# Side-chain swaps in a nanobody against a BMC domain

A glutamate lies among the isoleucines on the strands of this target, a BMC domain-containing protein from Clostridium. The binder is a 122-residue nanobody, numbered sequentially rather than by an antibody scheme. All structures and binding changes here are computed, not measured.

Target: MNKSIGIIETLGYTAALIAADMMLKMAYVDIVKIETIGSGLVSTIIEGDIESVKVALEVGAEAARSSGELIGIHSIAKPLLDLKHEVL

Starting nanobody: QVQLQESGGGSVQAGGSLKLSCAASGRTSSIDSMGWFRQAPGQDREFVATIWWDGSAYYADSVKGRFTISRDNAKNTGYLQMNSLKPEDTAVYYCAAMVIDWDDDITLTYYWGQGTQVTVSS

Predicted starting complex, target first:
Amino acid sequence: MNKSIGIIETLGYTAALIAADMMLKMAYVDIVKIETIGSGLVSTIIEGDIESVKVALEVGAEAARSSGELIGIHSIAKPLLDLKHEVL
Amino acid sequence: QVQLQESGGGSVQAGGSLKLSCAASGRTSSIDSMGWFRQAPGQDREFVATIWWDGSAYYADSVKGRFTISRDNAKNTGYLQMNSLKPEDTAVYYCAAMVIDWDDDITLTYYWGQGTQVTVSS
């Protein structure tokens, strides 16, 4: 895993698409996947350097909140993935 | 596989409080986020709150200020403190756990509990 990961979760696919569009326009990130999980939940996974991921998640969350329901955002830096396993 | 068991549901009058618990067990010892969803009769399941392993929490607007989510990572247990309950909070509350698999492809897997009934009388 060479890049940091961002996750944005929404209620509804439309909010996810609007968030994804804004994130691609405003930050240097790639969309890894947009996946409907069930019960209206849609998870959008992005990747990029940690600074770009954080910027993307901020603008994506604002877009999703304006157009639908935002459930939450979270970012995971590449080095922190290894530290999470050490805590276990 | 992760198994989730909710507890703490019941009946209360409007203005009352309840605390839900969600105990996780199974082969995974690491849960990236835990959350609560609810479903009232004739409605779709709706998001209530989620909390990540680092303590970051998010709430639906309808419960902000009244509900508090927390987790004990050592016990793999999540909690939902529900205060100032209203009749519209009546629902079956489901615990959810999400695990991220970092192998070849990034995969999010959600596990769901069986649900616990919360009933708030006016």
């Amino acid at each position: 895993m060479n890049k940091s990961i961002g996750i944005i979760e929404t209620l509804g696919y439309t909010a996810a698409l609007i968030a994804a569009d804004m994130m691609l326009k405003m930050a240097y990130v790639d969309i890894v996947k947009i996946e409907t999980i069930g019960s209206g939940l849609v998870s959008t996974i992005i990747e990029g350097d940690i600074e770009s991921v954080k910027v993307a998640l901020e603008v994506g969350a604002e877009a999703a909140r304006s157009s639908g329901e935002l459930i939450g955002i979270h970012s995971i830096a590449k080095p922190l993935l290894d530290l999470k396993h050490e805590v276990l | 596989q992760v198994q989730l068991q909710e507890s703490g549901g019941g009946s209360v009058q409007a203005g009352g409080s309840l605390k839900l618990s969600c105990a996780a067990s199974g082969r995974t010892s690491s849960i990236d986020s835990m959350g609560w969803f609810r479903q009232a009769p004739g409605q779709d399941r709706e998001f209530v709150a989620t909390i990540w392993w680092d303590g970051s929490a998010y709430y639906a607007d309808s419960v902000k200020g009244r509900f508090t989510i927390s987790r004990d990572n050592a016990k793999n247990t999540g909690y939902l403190q529900m205060n100032s309950l209203k009749p519209e909070d009546t629902a079956v509350y489901y615990c959810a756990a999400m695990v991220i698999d970092w192998d070849d492809d990034i995969t999010l897997t959600y596990y769901w509990g069986q649900g616990t009934q919360v009933t708030v009388s006016s």

Each candidate makes one swap in the parent, the best design so far. Swaps are always in the binder.

## W52Y

In CDR2, W52 rests against target I7 and H74. What does tyrosine do to complex formation?

It is predicted to favour it strongly, and this candidate becomes the parent. Y52 hydrogen-bonds to target E9 and packs against G72 and H74, while binder D32 gains a hydrogen bond to H74. Tyrosine probably suits the spot by pairing a flat ring with a donor that reaches the carboxylate.

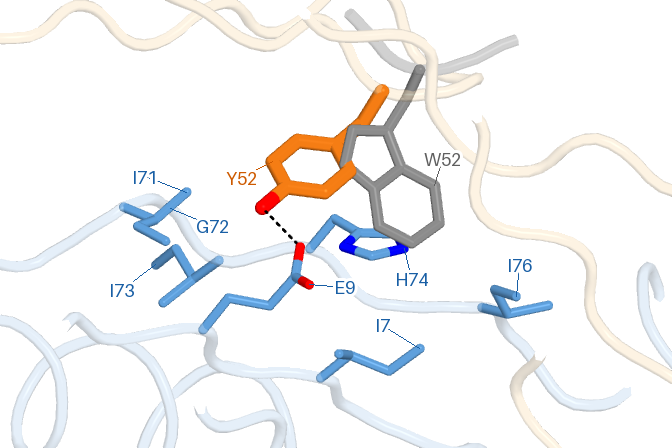
W52Y near target I7, E9 and H74, with the old side chain gray, the new one orange and target residues blue. Only one of the repeated predictions is pictured each time, with dashes for its possible hydrogen bonds; the text counts only contacts that most of the models share.

## L108W

L108, in CDR3, contacts target I45. Is tryptophan likely to strengthen binding?

No, it probably weakens it. W108 reaches target I7 as well as I45, but binder I106 loses its backbone hydrogen bond to target K33. The bulky ring may displace the loop.

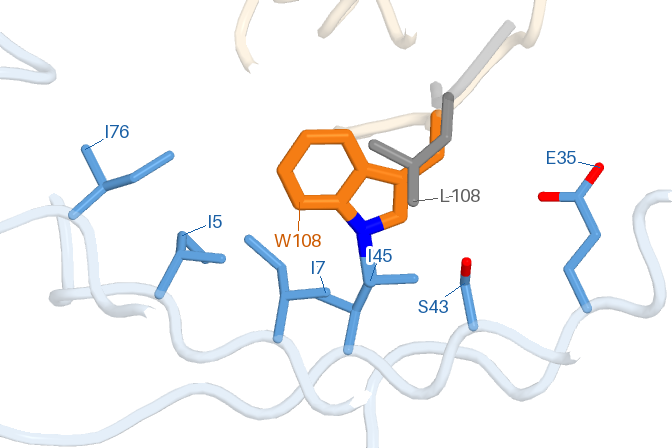
L108W beside target I7 and I45.

## Y52N

Y52 bonds to target E9 and lies against G72 and H74. How would binding shift with asparagine?

It would likely weaken greatly, and no reliable pose emerges. Asparagine can donate hydrogen bonds, but is probably too short to replace tyrosine.

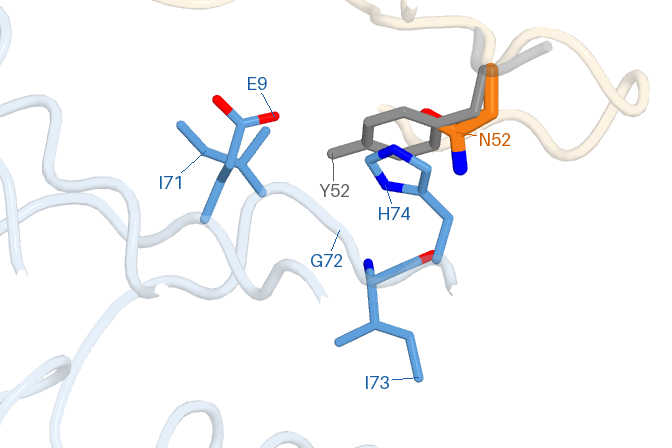
Y52N overlaid on the parent's pose, with target E9, G72 and H74.

## D54E

D54, in CDR2, only grazes target H74. Does glutamate favour or disfavour binding?

It is predicted to do neither, so the parent stays. E54 also just brushes H74. Binder W102 gains target H85 while binder W53 loses I76. Keeping the charge may be enough here.

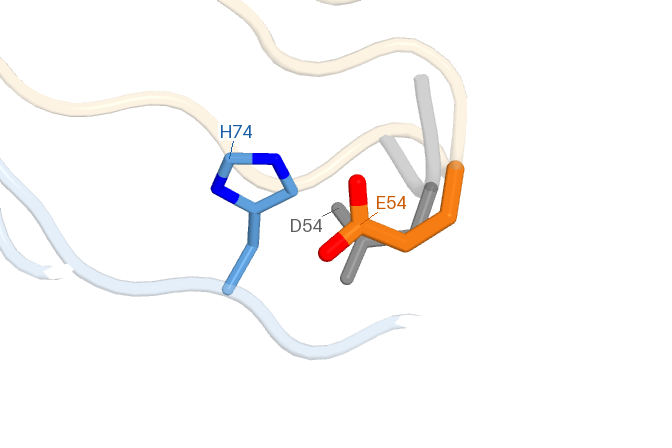
D54E near target H74.

## Y58M

Y58, in CDR2, covers target I71 and G72 and hydrogen-bonds to the I73 backbone. What is the verdict on methionine?

It is unfavourable: predicted binding is much weaker, with no dependable pose. Methionine cannot make that hydrogen bond, but this alone need not explain the loss.

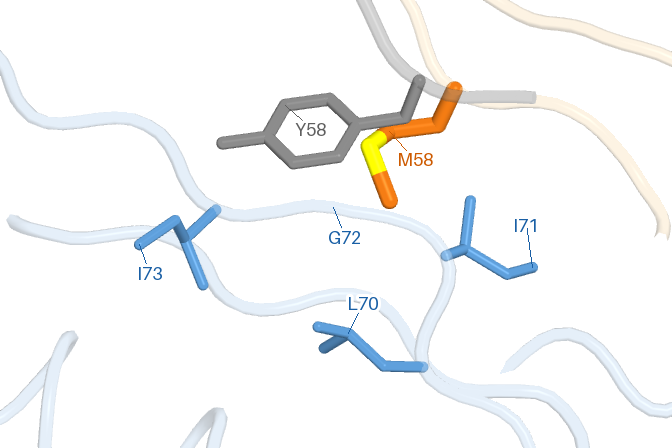
Y58M with target I71, G72 and I73.

## Y58G

Glycine removes the side chain that meets target I71, G72 and I73. Does that hurt binding?

No, it is predicted to help, and this candidate becomes the parent. G58 hardly reaches I71, but binder F47 gains target L41, and binder D61 forms a backbone hydrogen bond to target E69 despite their like charges. Tyrosine's bond is evidently dispensable. Removing bulk may let the framework settle in a way methionine does not.

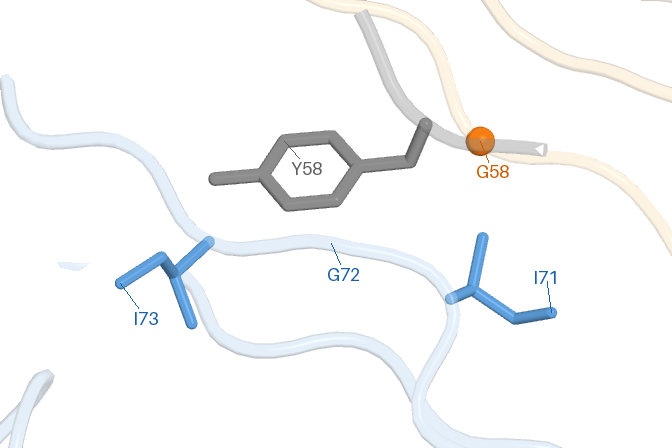
Y58G with target I71, G72 and I73.

## D54K

Lysine reverses the charge of D54, which skims target H74. How does complex formation respond?

It is predicted to be disfavoured. K54 finds no lasting partner. Binder F47 and I100 gain contacts, but binder D32 loses H74 and F37 loses target L41. The charge reversal may unsettle neighbouring residues.

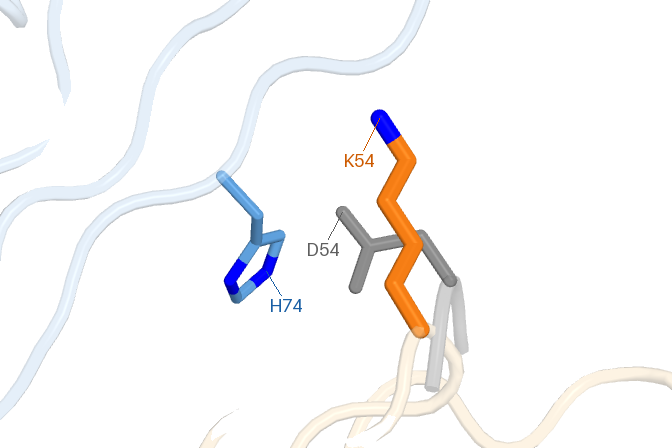
D54K near target H74.

## Y52F

Phenylalanine removes the hydroxyl from Y52, which touches target E9, G72 and H74. Is binding predicted to strengthen?

No, it is predicted to be far weaker. F52 keeps only H74. With the E9 hydrogen bond gone, the ring seems poorly anchored.

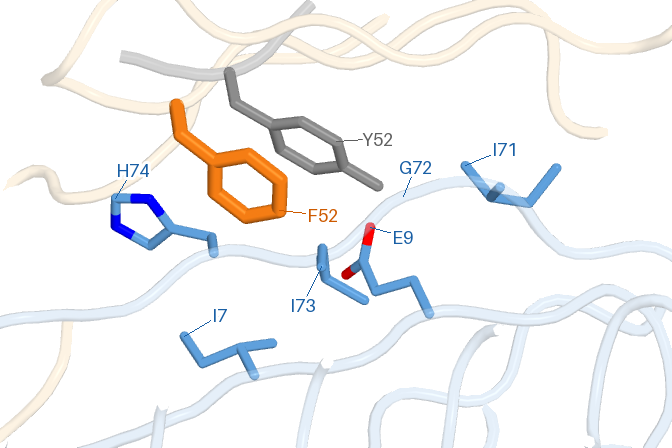
Y52F with target E9, G72 and H74.

## L108I

L108 leans on target I45. How would binding shift with its isomer, isoleucine?

It would likely weaken. I108 touches target K33 and I45, but binder I106 loses target V32 and binder I100 loses I5. As with tryptophan, a different shape seems to disturb the rest of CDR3.

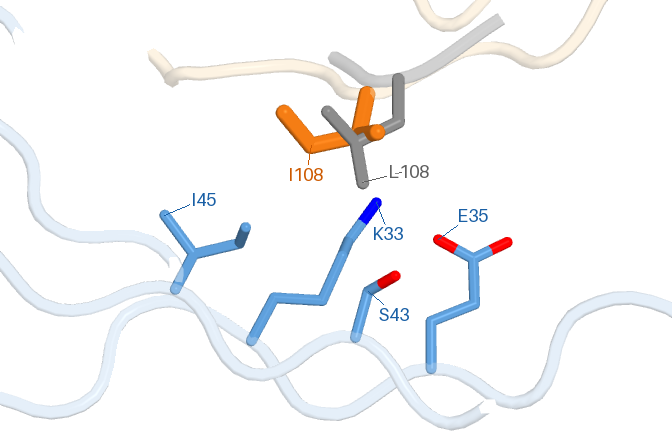
L108I beside target K33 and I45.

## D54V

Valine puts a branched, nonpolar group where D54 brushes target H74. Does this favour binding?

The prediction is that it disfavours it. V54 makes no stable contact, binder W53 loses target I76, and binder D61 loses E69. Since lysine also fares poorly, the acid may matter.

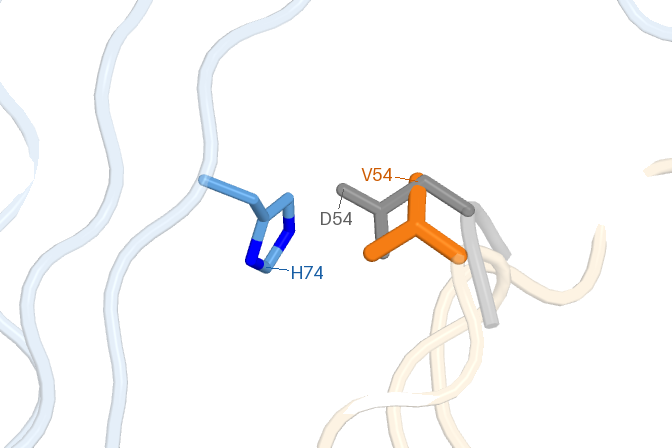
D54V near target H74.

## Y110A

Y110, in CDR3, packs against target I37. What is the verdict on alanine?

It is favourable: predicted binding is stronger, and this candidate becomes the parent. A110 scarcely meets I37, but binder M98 now packs there and binder F37 reaches target G38. The smaller residue probably makes room for them.

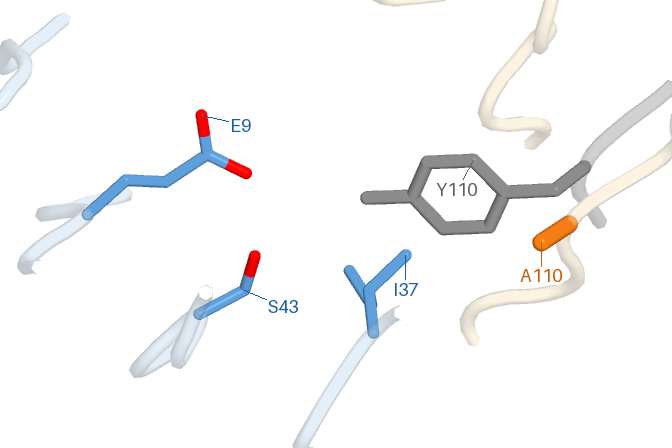
Y110A with target E9, I37 and S43.

## I106E

I106, in CDR3, nestles among target M1, I5, V32 and I45. Does glutamate hurt binding?

Yes, predicted binding suffers badly. E106 retains only I5 and sits near target E47. Lost hydrophobic packing and repulsion between the acids probably both contribute.

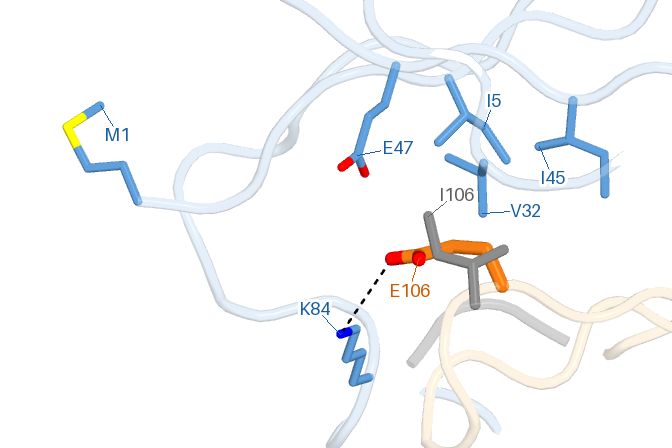
I106E among target M1, I5, V32, I45 and E47.

## Y52T

Threonine offers a hydroxyl, as Y52 does in its seat against target E9, G72 and H74. What happens to complex formation?

It is predicted to be strongly disfavoured, and the model finds no convincing pose. A hydroxyl so close to the backbone probably cannot reach E9.

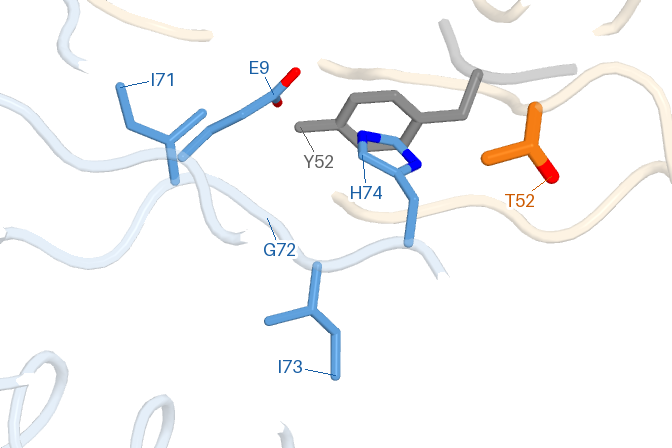
Y52T with target E9, G72 and H74.

## Y52R

Arginine brings a positive charge to the position where Y52 bonds to target E9. Is it likely to strengthen binding?

No, it probably weakens it. R52 forms a salt bridge with E9, bonds to the target I71 backbone and keeps G72 and H74. However, binder I106 loses target I5, L108 loses I45, and D61 loses its packing on E69. Satisfying E9 this way seems to cost fit elsewhere.

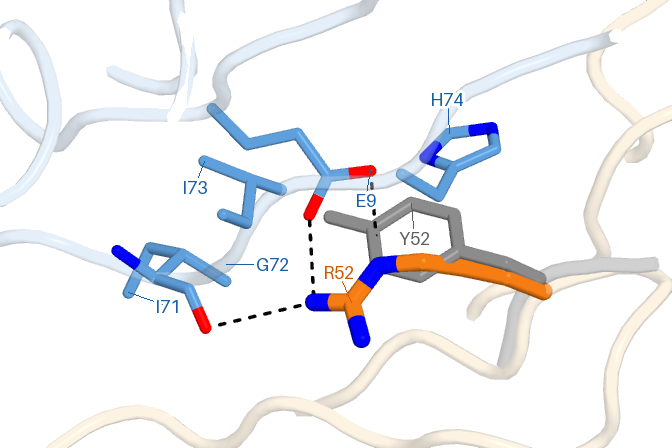
Y52R with target E9, I71, G72 and H74.

## R27I

R27, in CDR1, makes only glancing contact with target L88. How would binding shift with isoleucine?

It would likely weaken. I27 has no consistent partner, binder D61 loses target E69, and binder I106 loses M1. The local contacts do not explain these distant losses.

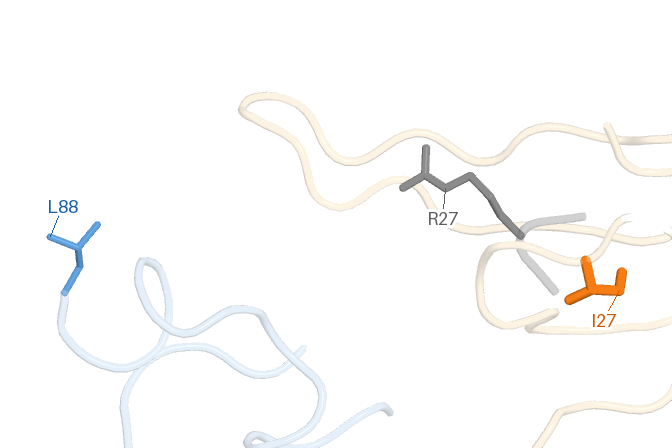
R27I near target L88.

## Y52L

Leucine replaces the Y52 ring that spans target E9, G72 and H74. Does it favour or disfavour binding?

It is predicted to disfavour it heavily, leaving no trustworthy pose. Leucine offers neither a flat face nor a donor for E9, which may explain the result.

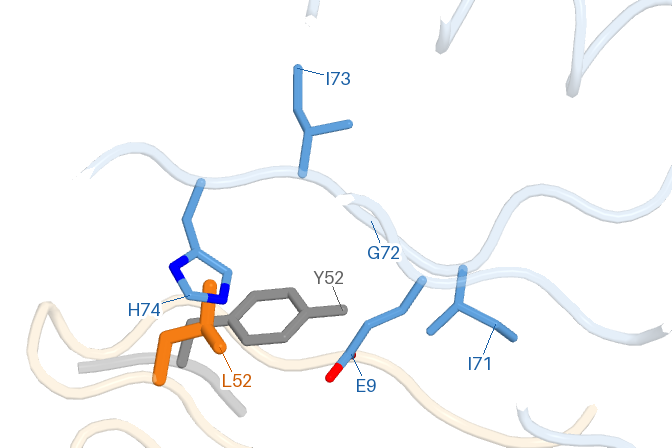
Y52L with target E9, G72 and H74.

## D54A

Alanine trims D54, on the fringe of target H74, to a methyl group. What is the verdict?

It is unfavourable, with much weaker predicted binding. A54 holds no contact, and binder W53 loses both target I76 and its hydrogen bond to the S75 backbone. The acid may help arrange CDR2, though the contacts do not show how.

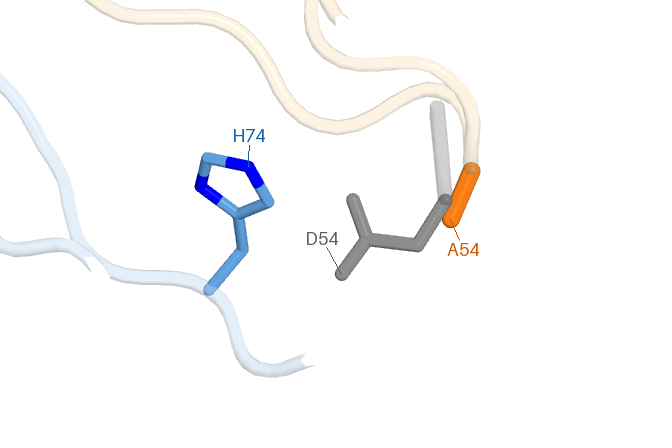
D54A near target H74.

## Y59D

Y59, in CDR2, lightly touches target E69 and I71. Does aspartate hurt binding?

No, it is predicted to be essentially neutral, and the parent stays. D59 touches the same pair just as faintly, so this position probably contributes little.

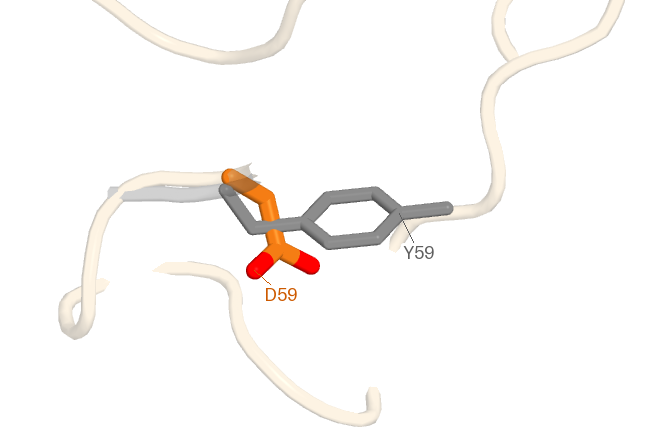
Y59D, with no target residue close enough to draw.

## Y52F alongside A110

Y52 still bonds to target E9 and packs on G72 and H74, but the parent now carries A110. What does phenylalanine do to complex formation here?

It is predicted to disfavour it strongly. F52 keeps its packing on all three residues but has no hydrogen bond, and binder F37 slips from target I37 and G38 toward S39. Packing alone apparently cannot replace the hydroxyl.

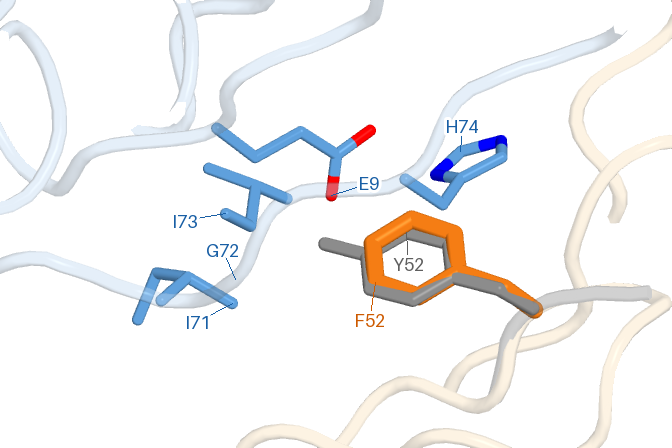
Y52F with target E9, G72 and H74.

## What this target wants

The best design carries W52Y, Y58G and Y110A. It has a confidently modelled interface and is predicted to bind far better than the start.

Final nanobody: QVQLQESGGGSVQAGGSLKLSCAASGRTSSIDSMGWFRQAPGQDREFVATIYWDGSAGYADSVKGRFTISRDNAKNTGYLQMNSLKPEDTAVYYCAAMVIDWDDDITLTAYWGQGTQVTVSS

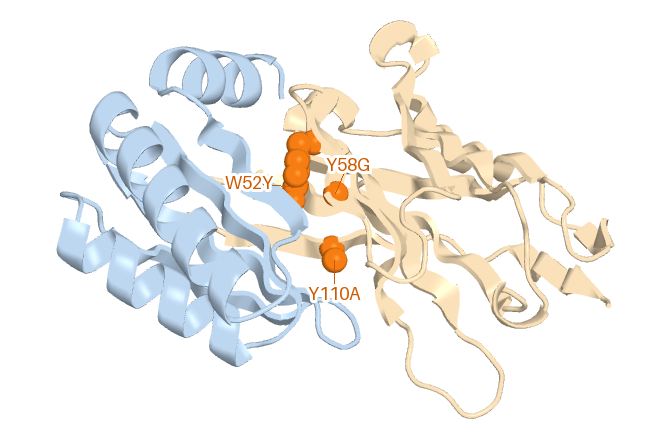
The final complex, with the target pale blue, the binder pale orange and the changed side chains as orange spheres.

The predictions favour tyrosine at binder position 52, with its ring against target G72 and H74 and its hydroxyl on E9. Every alternative tried does worse, even arginine with its salt bridge. In CDR3, they favour hydrophobic I106 against target M1, I5, V32 and I45, and leucine at 108. Avoid an acid at 106, near target E47, and tryptophan or isoleucine at 108.

Small residues are preferred at binder positions 58 and 110, apparently letting F37, F47 and M98 cover the target's hydrophobic I37 and L41 patch. Avoid methionine at 58. Binder D32 and W53 hold target H74 through I76, and W102 meets L81 and H85, though none of the three is swapped.

At the edges, the predictions favour an acid at binder position 54 and arginine over isoleucine at 27, while 59 tolerates aspartate. Faint contact with the target does not mean a position is free to change.